# An antibody Fv on a bacterial four-helix bundle protein

The surface covered by this antibody Fv lay on a bacterial four-helix bundle protein. It comprised one face of the N-terminal helix, the turn following it, and a neighbouring loop with its flanking helices. Structures and effects on binding alike were computed, so they are presumably sensible estimates, but none was measured.

Target sequence: MDDLRGRTKRLALNVIRFVGQLPGSMEGRIIGRQVLRSATSVGAHYRECRHSRSRAEFRSKLGLALQELEETLYWLELLKESKVSAGPGLEALMNECDELIAILIACIKTTKQSGKA

Starting Fv: VH: QVQLQQSGPRLVRPSQTLSLTCAISGDSITKSGVALSWIRQSPSRGLEWLGRTYLSKKWLNDYAVSVKSRITVNPDTSRNQFTLQLNSVTPEDTALYYCARAQYDYRTPYGELSFYWGQGTLVTVSS VL: QSALTQPASVSGSPGQSITISCTGTSSDVGRYNLVNWYQQHPDKAPKVLLYEVSKRPSGVSSRFSGSKSGNTASLTISGLQAEDQADYHCSSYANNDVVVFGGGTKLTVL

This is the structural model for those sequences.
Amino acid sequence: MDDLRGRTKRLALNVIRFVGQLPGSMEGRIIGRQVLRSATSVGAHYRECRHSRSRAEFRSKLGLALQELEETLYWLELLKESKVSAGPGLEALMNECDELIAILIACIKTTKQSGKA
Amino acid sequence: QVQLQQSGPRLVRPSQTLSLTCAISGDSITKSGVALSWIRQSPSRGLEWLGRTYLSKKWLNDYAVSVKSRITVNPDTSRNQFTLQLNSVTPEDTALYYCARAQYDYRTPYGELSFYWGQGTLVTVSS
Amino acid sequence: QSALTQPASVSGSPGQSITISCTGTSSDVGRYNLVNWYQQHPDKAPKVLLYEVSKRPSGVSSRFSGSKSGNTASLTISGLQAEDQADYHCSSYANNDVVVFGGGTKLTVL
């Protein structure tokens, strides 16, 4: 779990750096703003869930982080498919988003199972 | 530490295929965000980027327009190396060839790109 | 011919500051913030000096700095030292996911 705190922060920092590399075109600026907002929110929601008072609150806060991750991946996909961005850096961000999404889904499932047992 | 070691013939006849290998030690070529590139240098053209390969869900390639019809860059994950093949060479392909590696490491704060270069292989294309 | 224009040579005295320009187009230097600078000593492979316009890898002196305005990137070396005598190359990411290099600049330290 401490790995997620660090990984979500690193994702945010890497997206901040990545957005600085985008073209100055309208598409680059508008989509860059969107991905920057969503990516930086992932870690914020994750940090909130660590102070949850119940398992239900924890799952709800993780759900918010998951929503921001899915949105982040969506903006990155748009950058790739519109050819506004490409290359190894973009691919690395998309792969990290995929991995974190899978981890958060598993965490939510585990919390539901523990609550019932 | 990451090291790139090049190998391959230093003399190639016109119309043949130039083939070079770059072996990487100290890190895996299958890391996300790694770009594996070939660059050549000649007195007349200076440094010239030829192309790269990188792993996403599959290996992807980007090639310079000047060589796009003749170039192939292939990874070999079992040997942790990658190759350059340049078909139908002419004396204009005589150059010092370098392999290079860059990595986007998302696990460090701010992300740090690393650029490593091989030692260079002077390839002469002549009869 | 190279897509990026650099002066063929520059010179300076120890302790001075010098600047090397790298001029491209709106399809490369002017479009992306992905300009790199390389230092190359004789008979050696190039080494990354700066990346993403102005960022220094670990181990590169703070005497090296980079900037960009419009279609022109600049490398500035302050406090010039004898070991700075080398060739300097710029590169930029360009449209269609290719990389282009400048022609190179020979720096002579007087």

Numbering is sequential along each chain. Binder residues are marked VH or VL, and unmarked residues belong to the target.

In the starting model, CDR-H3 formed backbone hydrogen bonds with R10, N14 and R17. VH A35 and VH Y54 rested against P88, while VL met the end of the first helix, around Q21. Each variant was compared with the baseline, the best design up to that point.

## 1. VL L34D

VL L34D left the Fv a weaker predicted binder. The CDR-L1 leucine had rested against Q21, and the aspartate variant could not be placed reliably on the target. A charged group was probably costly to shield from water where a hydrocarbon had served.

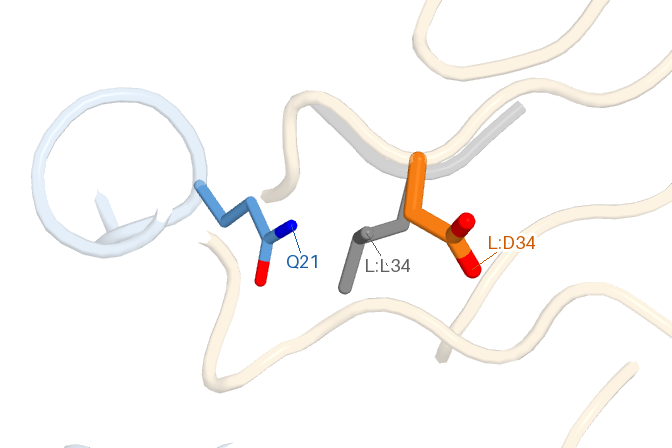
VL L34D beside target Q21, overlaid on the baseline pose, with the old side chain gray, the new one orange and the target blue. Each close-up shows one of several predicted models, with close polar atoms joined by dashes; the description keeps to bonds found in a majority of the models.

## 2. VH L60I, Y104F and T108P

Together, VH L60I, Y104F and T108P were predicted to hinder binding. In CDR-H2, VH L60 had grazed E91. In CDR-H3, VH Y104 had lain against R17 and G89, and VH T108 had brushed R10 and N14. The variant had no dependable pose. Losing the tyrosine hydroxyl or constraining the loop with proline might have been responsible, but the effects could not be separated.

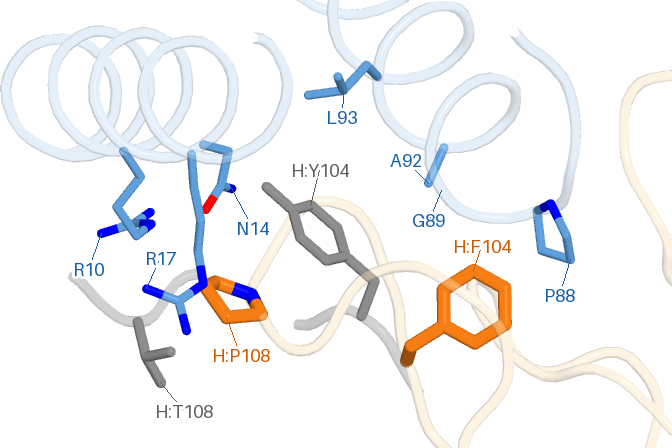
VH Y104F and T108P among target residues including R10, N14, R17 and G89.

## 3. VL N33T

Modelled engagement by the VL N33T variant persisted essentially unchanged, and the baseline was retained. The CDR-L1 asparagine had hydrogen-bonded to the G20 backbone, whereas threonine only skimmed Q21. VL E52 also lost its packing against Q21. Neither lost contact appeared indispensable.

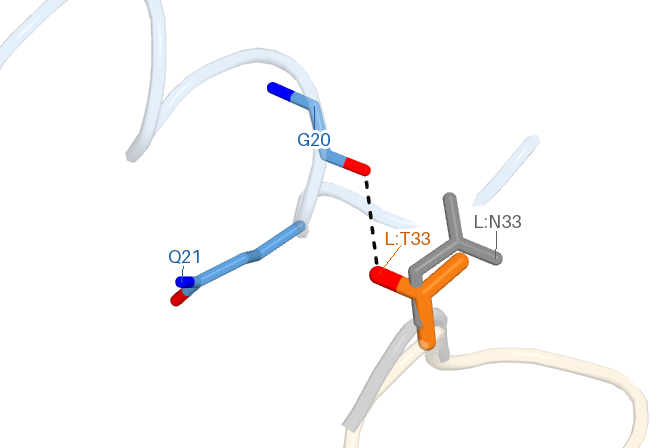
VL N33T beside target G20 and Q21.

## 4. VH L113V

Predicted binding after VH L113V was weaker. This CDR-H3 leucine had no persistent target contact, yet the valine variant lacked a reliable pose. The shorter, β-branched side chain may have supported the loop less well.

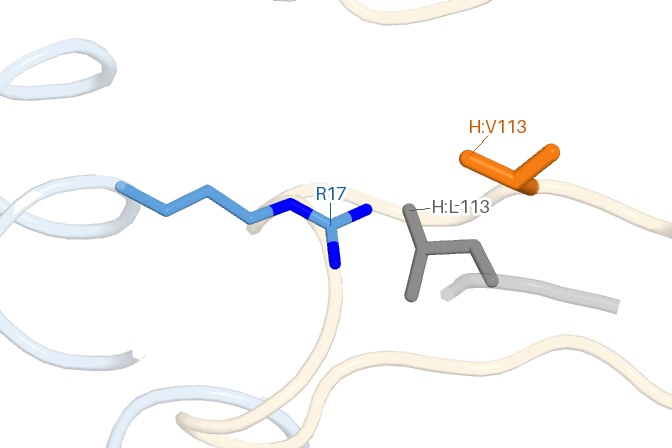
VH L113V and target R17, with the variant overlaid on the baseline pose.

## 5. VH V34S

VH V34S made the Fv a stronger predicted binder and entered the baseline. Neither side chain at this CDR-H1 position held steady contact with the target. Elsewhere, VL Y32 gained packing against S85 and A86, VL N33 moved its hydrogen bond from the backbone of G20 to that of Q21, and VL L34 released Q21. The small polar residue presumably acted indirectly, by altering how the Fv was seated.

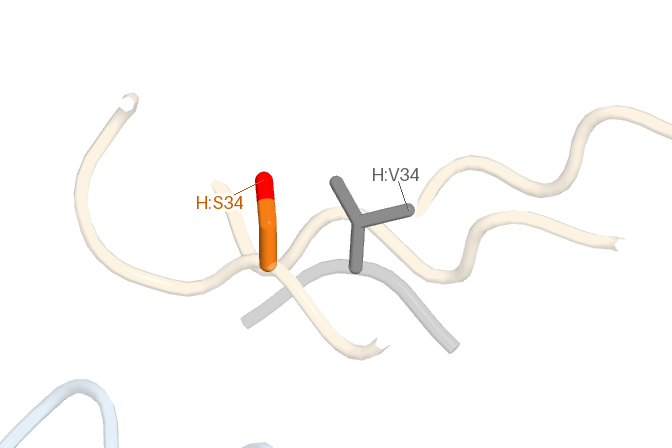
VH V34S, with no target residue near enough to show.

## 6. VL N95I

VL N95I helped computed binding and was carried forward. The CDR-L3 asparagine had made no lasting contact, but isoleucine lay against K83, plausibly using the hydrocarbon stretch of that lysine. VL N96 gained a hydrogen bond to K83 and VH S32 one to E99, while VH K57 reached D98 and VL K55 left R17.

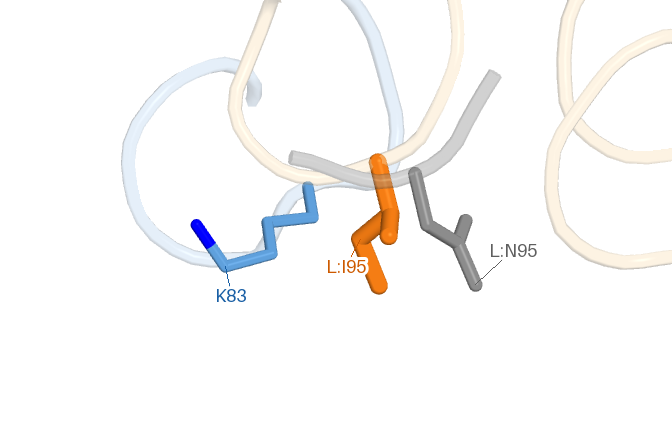
VL N95I beside target K83.

## 7. VH R107D, P109G and S114I

With VH R107D, P109G and S114I, modelled engagement intensified, and all three CDR-H3 replacements joined the baseline. VH R107 had formed salt bridges with E96 and E99 but sat near the like charge of R7. Aspartate gave up both the bridges and the repulsion while keeping the backbone hydrogen bond to R10. VH P109 had made a backbone hydrogen bond to R17, whereas glycine only brushed L13, N14 and R17. VH position 114 had no steady contact before or after.

New hydrogen bonds joined VH S32 to N95 (in place of E99), VH S56 to E91 and VH Y104 to N14, although some packing at A92 and P88 was lost. Charge relief or loop flexibility may have contributed, but no single replacement could be credited.

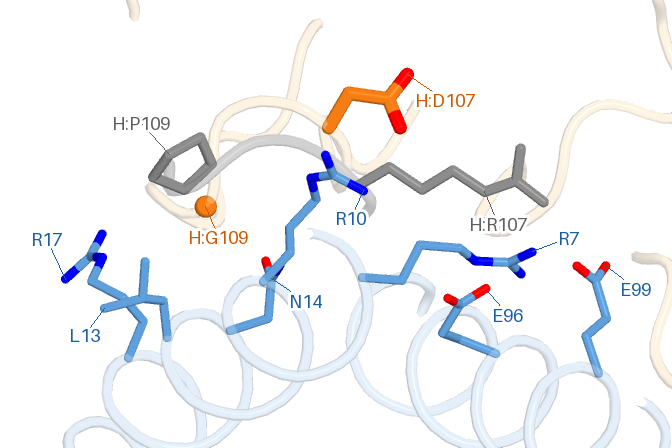
VH R107D and P109G with target R7, R10, L13, N14, R17, E96 and E99.

## 8. VH K57N

Binding after VH K57N was computed to be weaker. The CDR-H2 lysine had formed a salt bridge with D98. Asparagine still touched that residue and made a backbone hydrogen bond, which suggested that neutral contact could not replace the charge pair. The VH S56 bond to E91 and VH Y104 packing against P88 also disappeared.

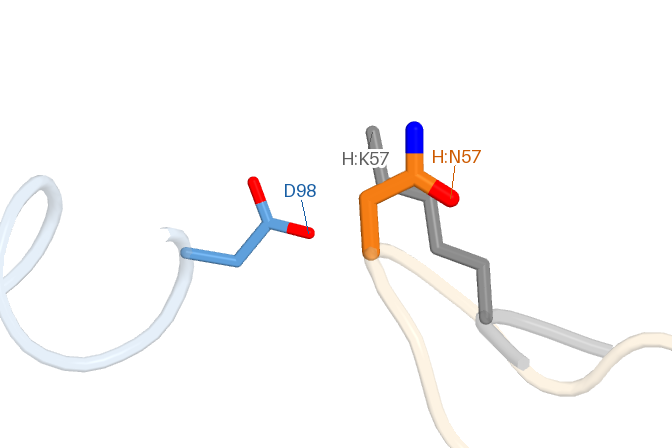
VH K57N beside target D98.

## 9. VH L60I

VH L60I alone left an about equally good predicted binder and was not adopted. Leucine had grazed K80, and isoleucine made no steady contact. VH S56 switched its hydrogen bond from E91 to N95, while VH S32 and VH Y104 lost theirs to N95 and N14. This tolerance pointed toward the CDR-H3 replacements as the trouble in variant 2, although the baseline had since changed.

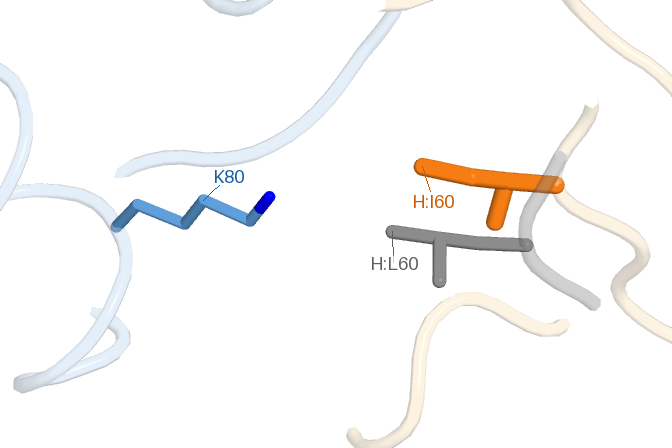
VH L60I near target K80.

## 10. VH Q103G

VH Q103G was predicted to help binding and was kept. This CDR-H3 position had no steady target contact in either form. However, VH A35, VH R52 and VH Y54 all closed onto P88, while the hydrogen bonds from VH S32, VH S56 and VH Y104 were lost. Removing the side chain may have let VH settle around the proline ring, with that packing outweighing the polar contacts.

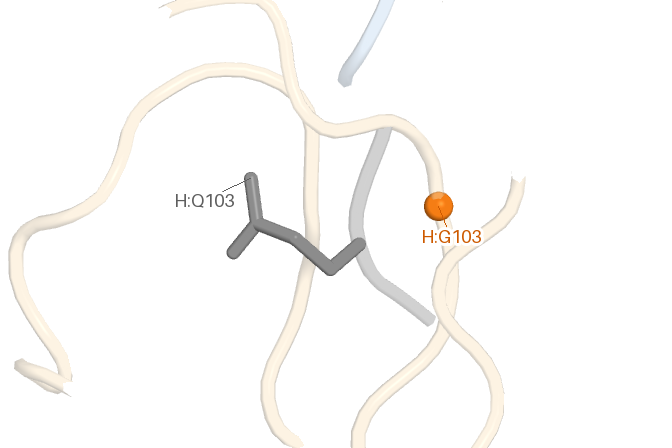
VH Q103G, with the previous binder overlaid on the new pose and no target residue in range.

## 11. VL R31W

Modelled engagement by the VL R31W variant waned. The CDR-L1 arginine had rested against K83, which tryptophan scarcely reached, and VL N33 lost its packing against P23. New VH contacts with E91, Q21 and R10 did not compensate. A long, flexible side chain seemed to fit this site better than a rigid ring.

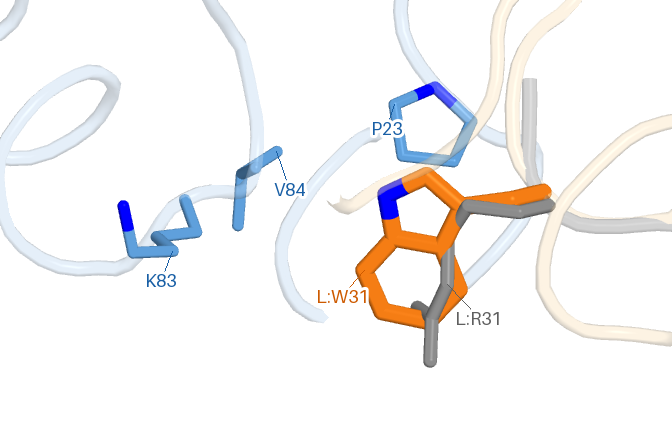
VL R31W near target P23, K83 and V84, with the previous binder overlaid on the new pose.

## 12. VL N33Y

Expected binding after VL N33Y was weaker. Asparagine had hydrogen-bonded to the backbone of Q21 and L22 and lain against P23. Tyrosine offered only packing, against Q21 and P23, and the adjacent VL Y32 lost contact with K83. The large ring may have crowded CDR-L1.

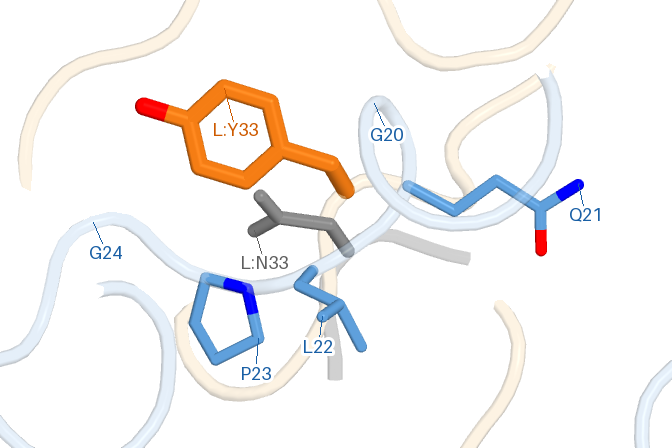
VL N33Y beside target G20, Q21, L22, P23 and G24.

## 13. VH G33N, VL R31S and VL D97N

VH G33N, VL R31S and VL D97N left a far weaker predicted binder. The CDR-H1 glycine had skimmed P88, G89 and A92, and asparagine now pressed against A92. The VL serine lost the arginine's contact with K83 and only grazed P23, while VL position 97, in CDR-L3, still brushed A86 and G87.

Despite some gains elsewhere, VH Y106 lost its backbone hydrogen bond to N14 and its packing against G89 and A92. The new VH side chain may have displaced it, although that replacement was not tested alone.

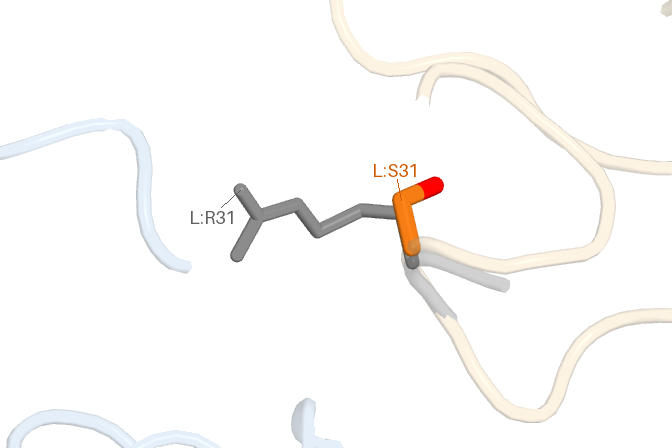
VL R31S, with the previous binder overlaid on the new pose and no target residue in range.

## 14. VH G33L, D107E and Y110Q

VH G33L, D107E and Y110Q greatly hindered computed binding. Leucine lay against E91 and A92, where glycine had made only glancing contact nearby. Glutamate preserved the backbone hydrogen bond to R10, and glutamine exchanged the tyrosine's packing against L13 for a backbone hydrogen bond to R17.

VH Y104 gained contact with G89, but VH R52 and VH Y54 left P88, and VH G111 lost its bond to N14. As in variant 13, bulk at VH position 33 was a plausible cause, but so was losing the aromatic contact with L13.

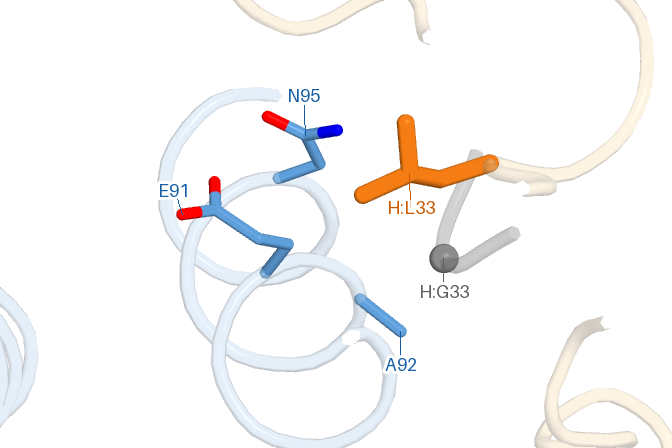
VH G33L near target E91, A92 and N95, with the previous binder overlaid on the new pose.

## 15. VL Y93W

Engagement by the VL Y93W variant was predicted to wane. Both rings at this CDR-L3 position covered A86 and G87. With tryptophan, however, VH A35 and VH R52 left P88 and VL R31 left K83, while VH Y54 reached G87 and VH S56 reached E91. The larger ring probably shifted the Fv on the target loop.

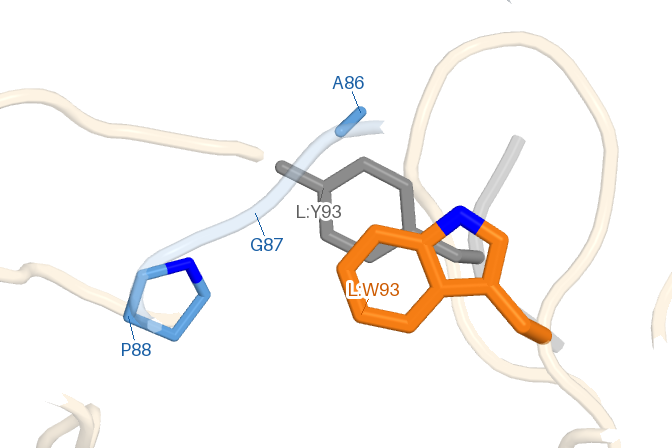
VL Y93W beside target A86, G87 and P88.

## 16. VL N33Q

Predicted binding after VL N33Q was about the same, and the baseline stood. Like tyrosine, glutamine lay against Q21 and P23 without the asparagine's hydrogen bonds to the target backbone. The penalty in variant 12 therefore more likely arose from bulk or rigidity than from losing those bonds.

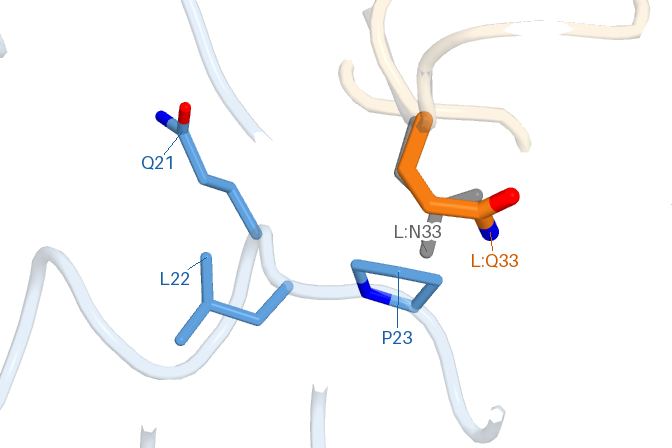
VL N33Q beside target Q21, L22 and P23.

## The resulting design

The best design was variant 10, which carried VH V34S, Q103G, R107D, P109G and S114I together with VL N95I. Its predicted binding was far better than that of the starting Fv, and its interface was modelled with confidence.

Final Fv: VH: QVQLQQSGPRLVRPSQTLSLTCAISGDSITKSGSALSWIRQSPSRGLEWLGRTYLSKKWLNDYAVSVKSRITVNPDTSRNQFTLQLNSVTPEDTALYYCARAGYDYDTGYGELIFYWGQGTLVTVSS VL: QSALTQPASVSGSPGQSITISCTGTSSDVGRYNLVNWYQQHPDKAPKVLLYEVSKRPSGVSSRFSGSKSGNTASLTISGLQAEDQADYHCSSYAINDVVVFGGGTKLTVL

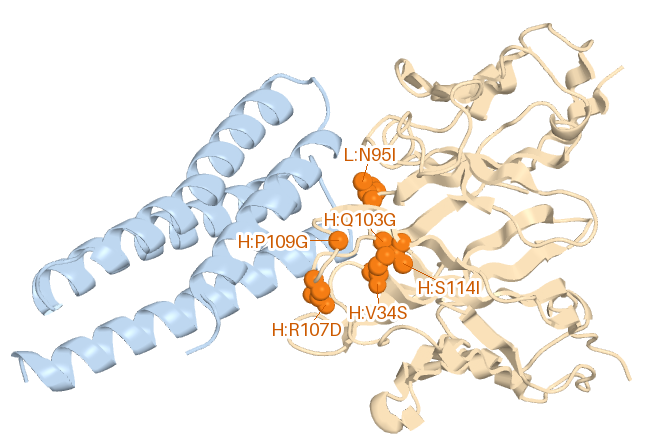
The final complex, with the target pale blue, the binder pale orange and the side chains that differ from the start as orange spheres.

## What the predictions favored

The predictions favored a close fit around the target loop leading to P88. VH A35, VH R52 and VH Y54 surrounded the proline, while the tyrosines VL Y32 and VL Y93 covered K83 through G87. Near K83, a long, flexible arginine at VL 31 and a hydrophobic isoleucine at VL 95 were preferred, although the isoleucine's contact did not persist in the final model. Target D98 called for a positive partner at VH 57.

Along the first helix, CDR-H3 supplied backbone hydrogen bonds to R10, N14 and R17, with aromatic packing from VH Y106 against N14, G89, A92 and L93 and from VH Y110 against L13. Away from direct contact, the models preferred serine at VH 34, glycine at VH 103 and leucine at VH 113. VL 33 accepted modest polar side chains.

The predictions argued against aspartate at VL 34, loss of the charge at VH 57, tryptophan at VL 31 or VL 93, and tyrosine at VL 33. Glycine seemed the safest choice at VH 33, although that evidence came only from combined replacements.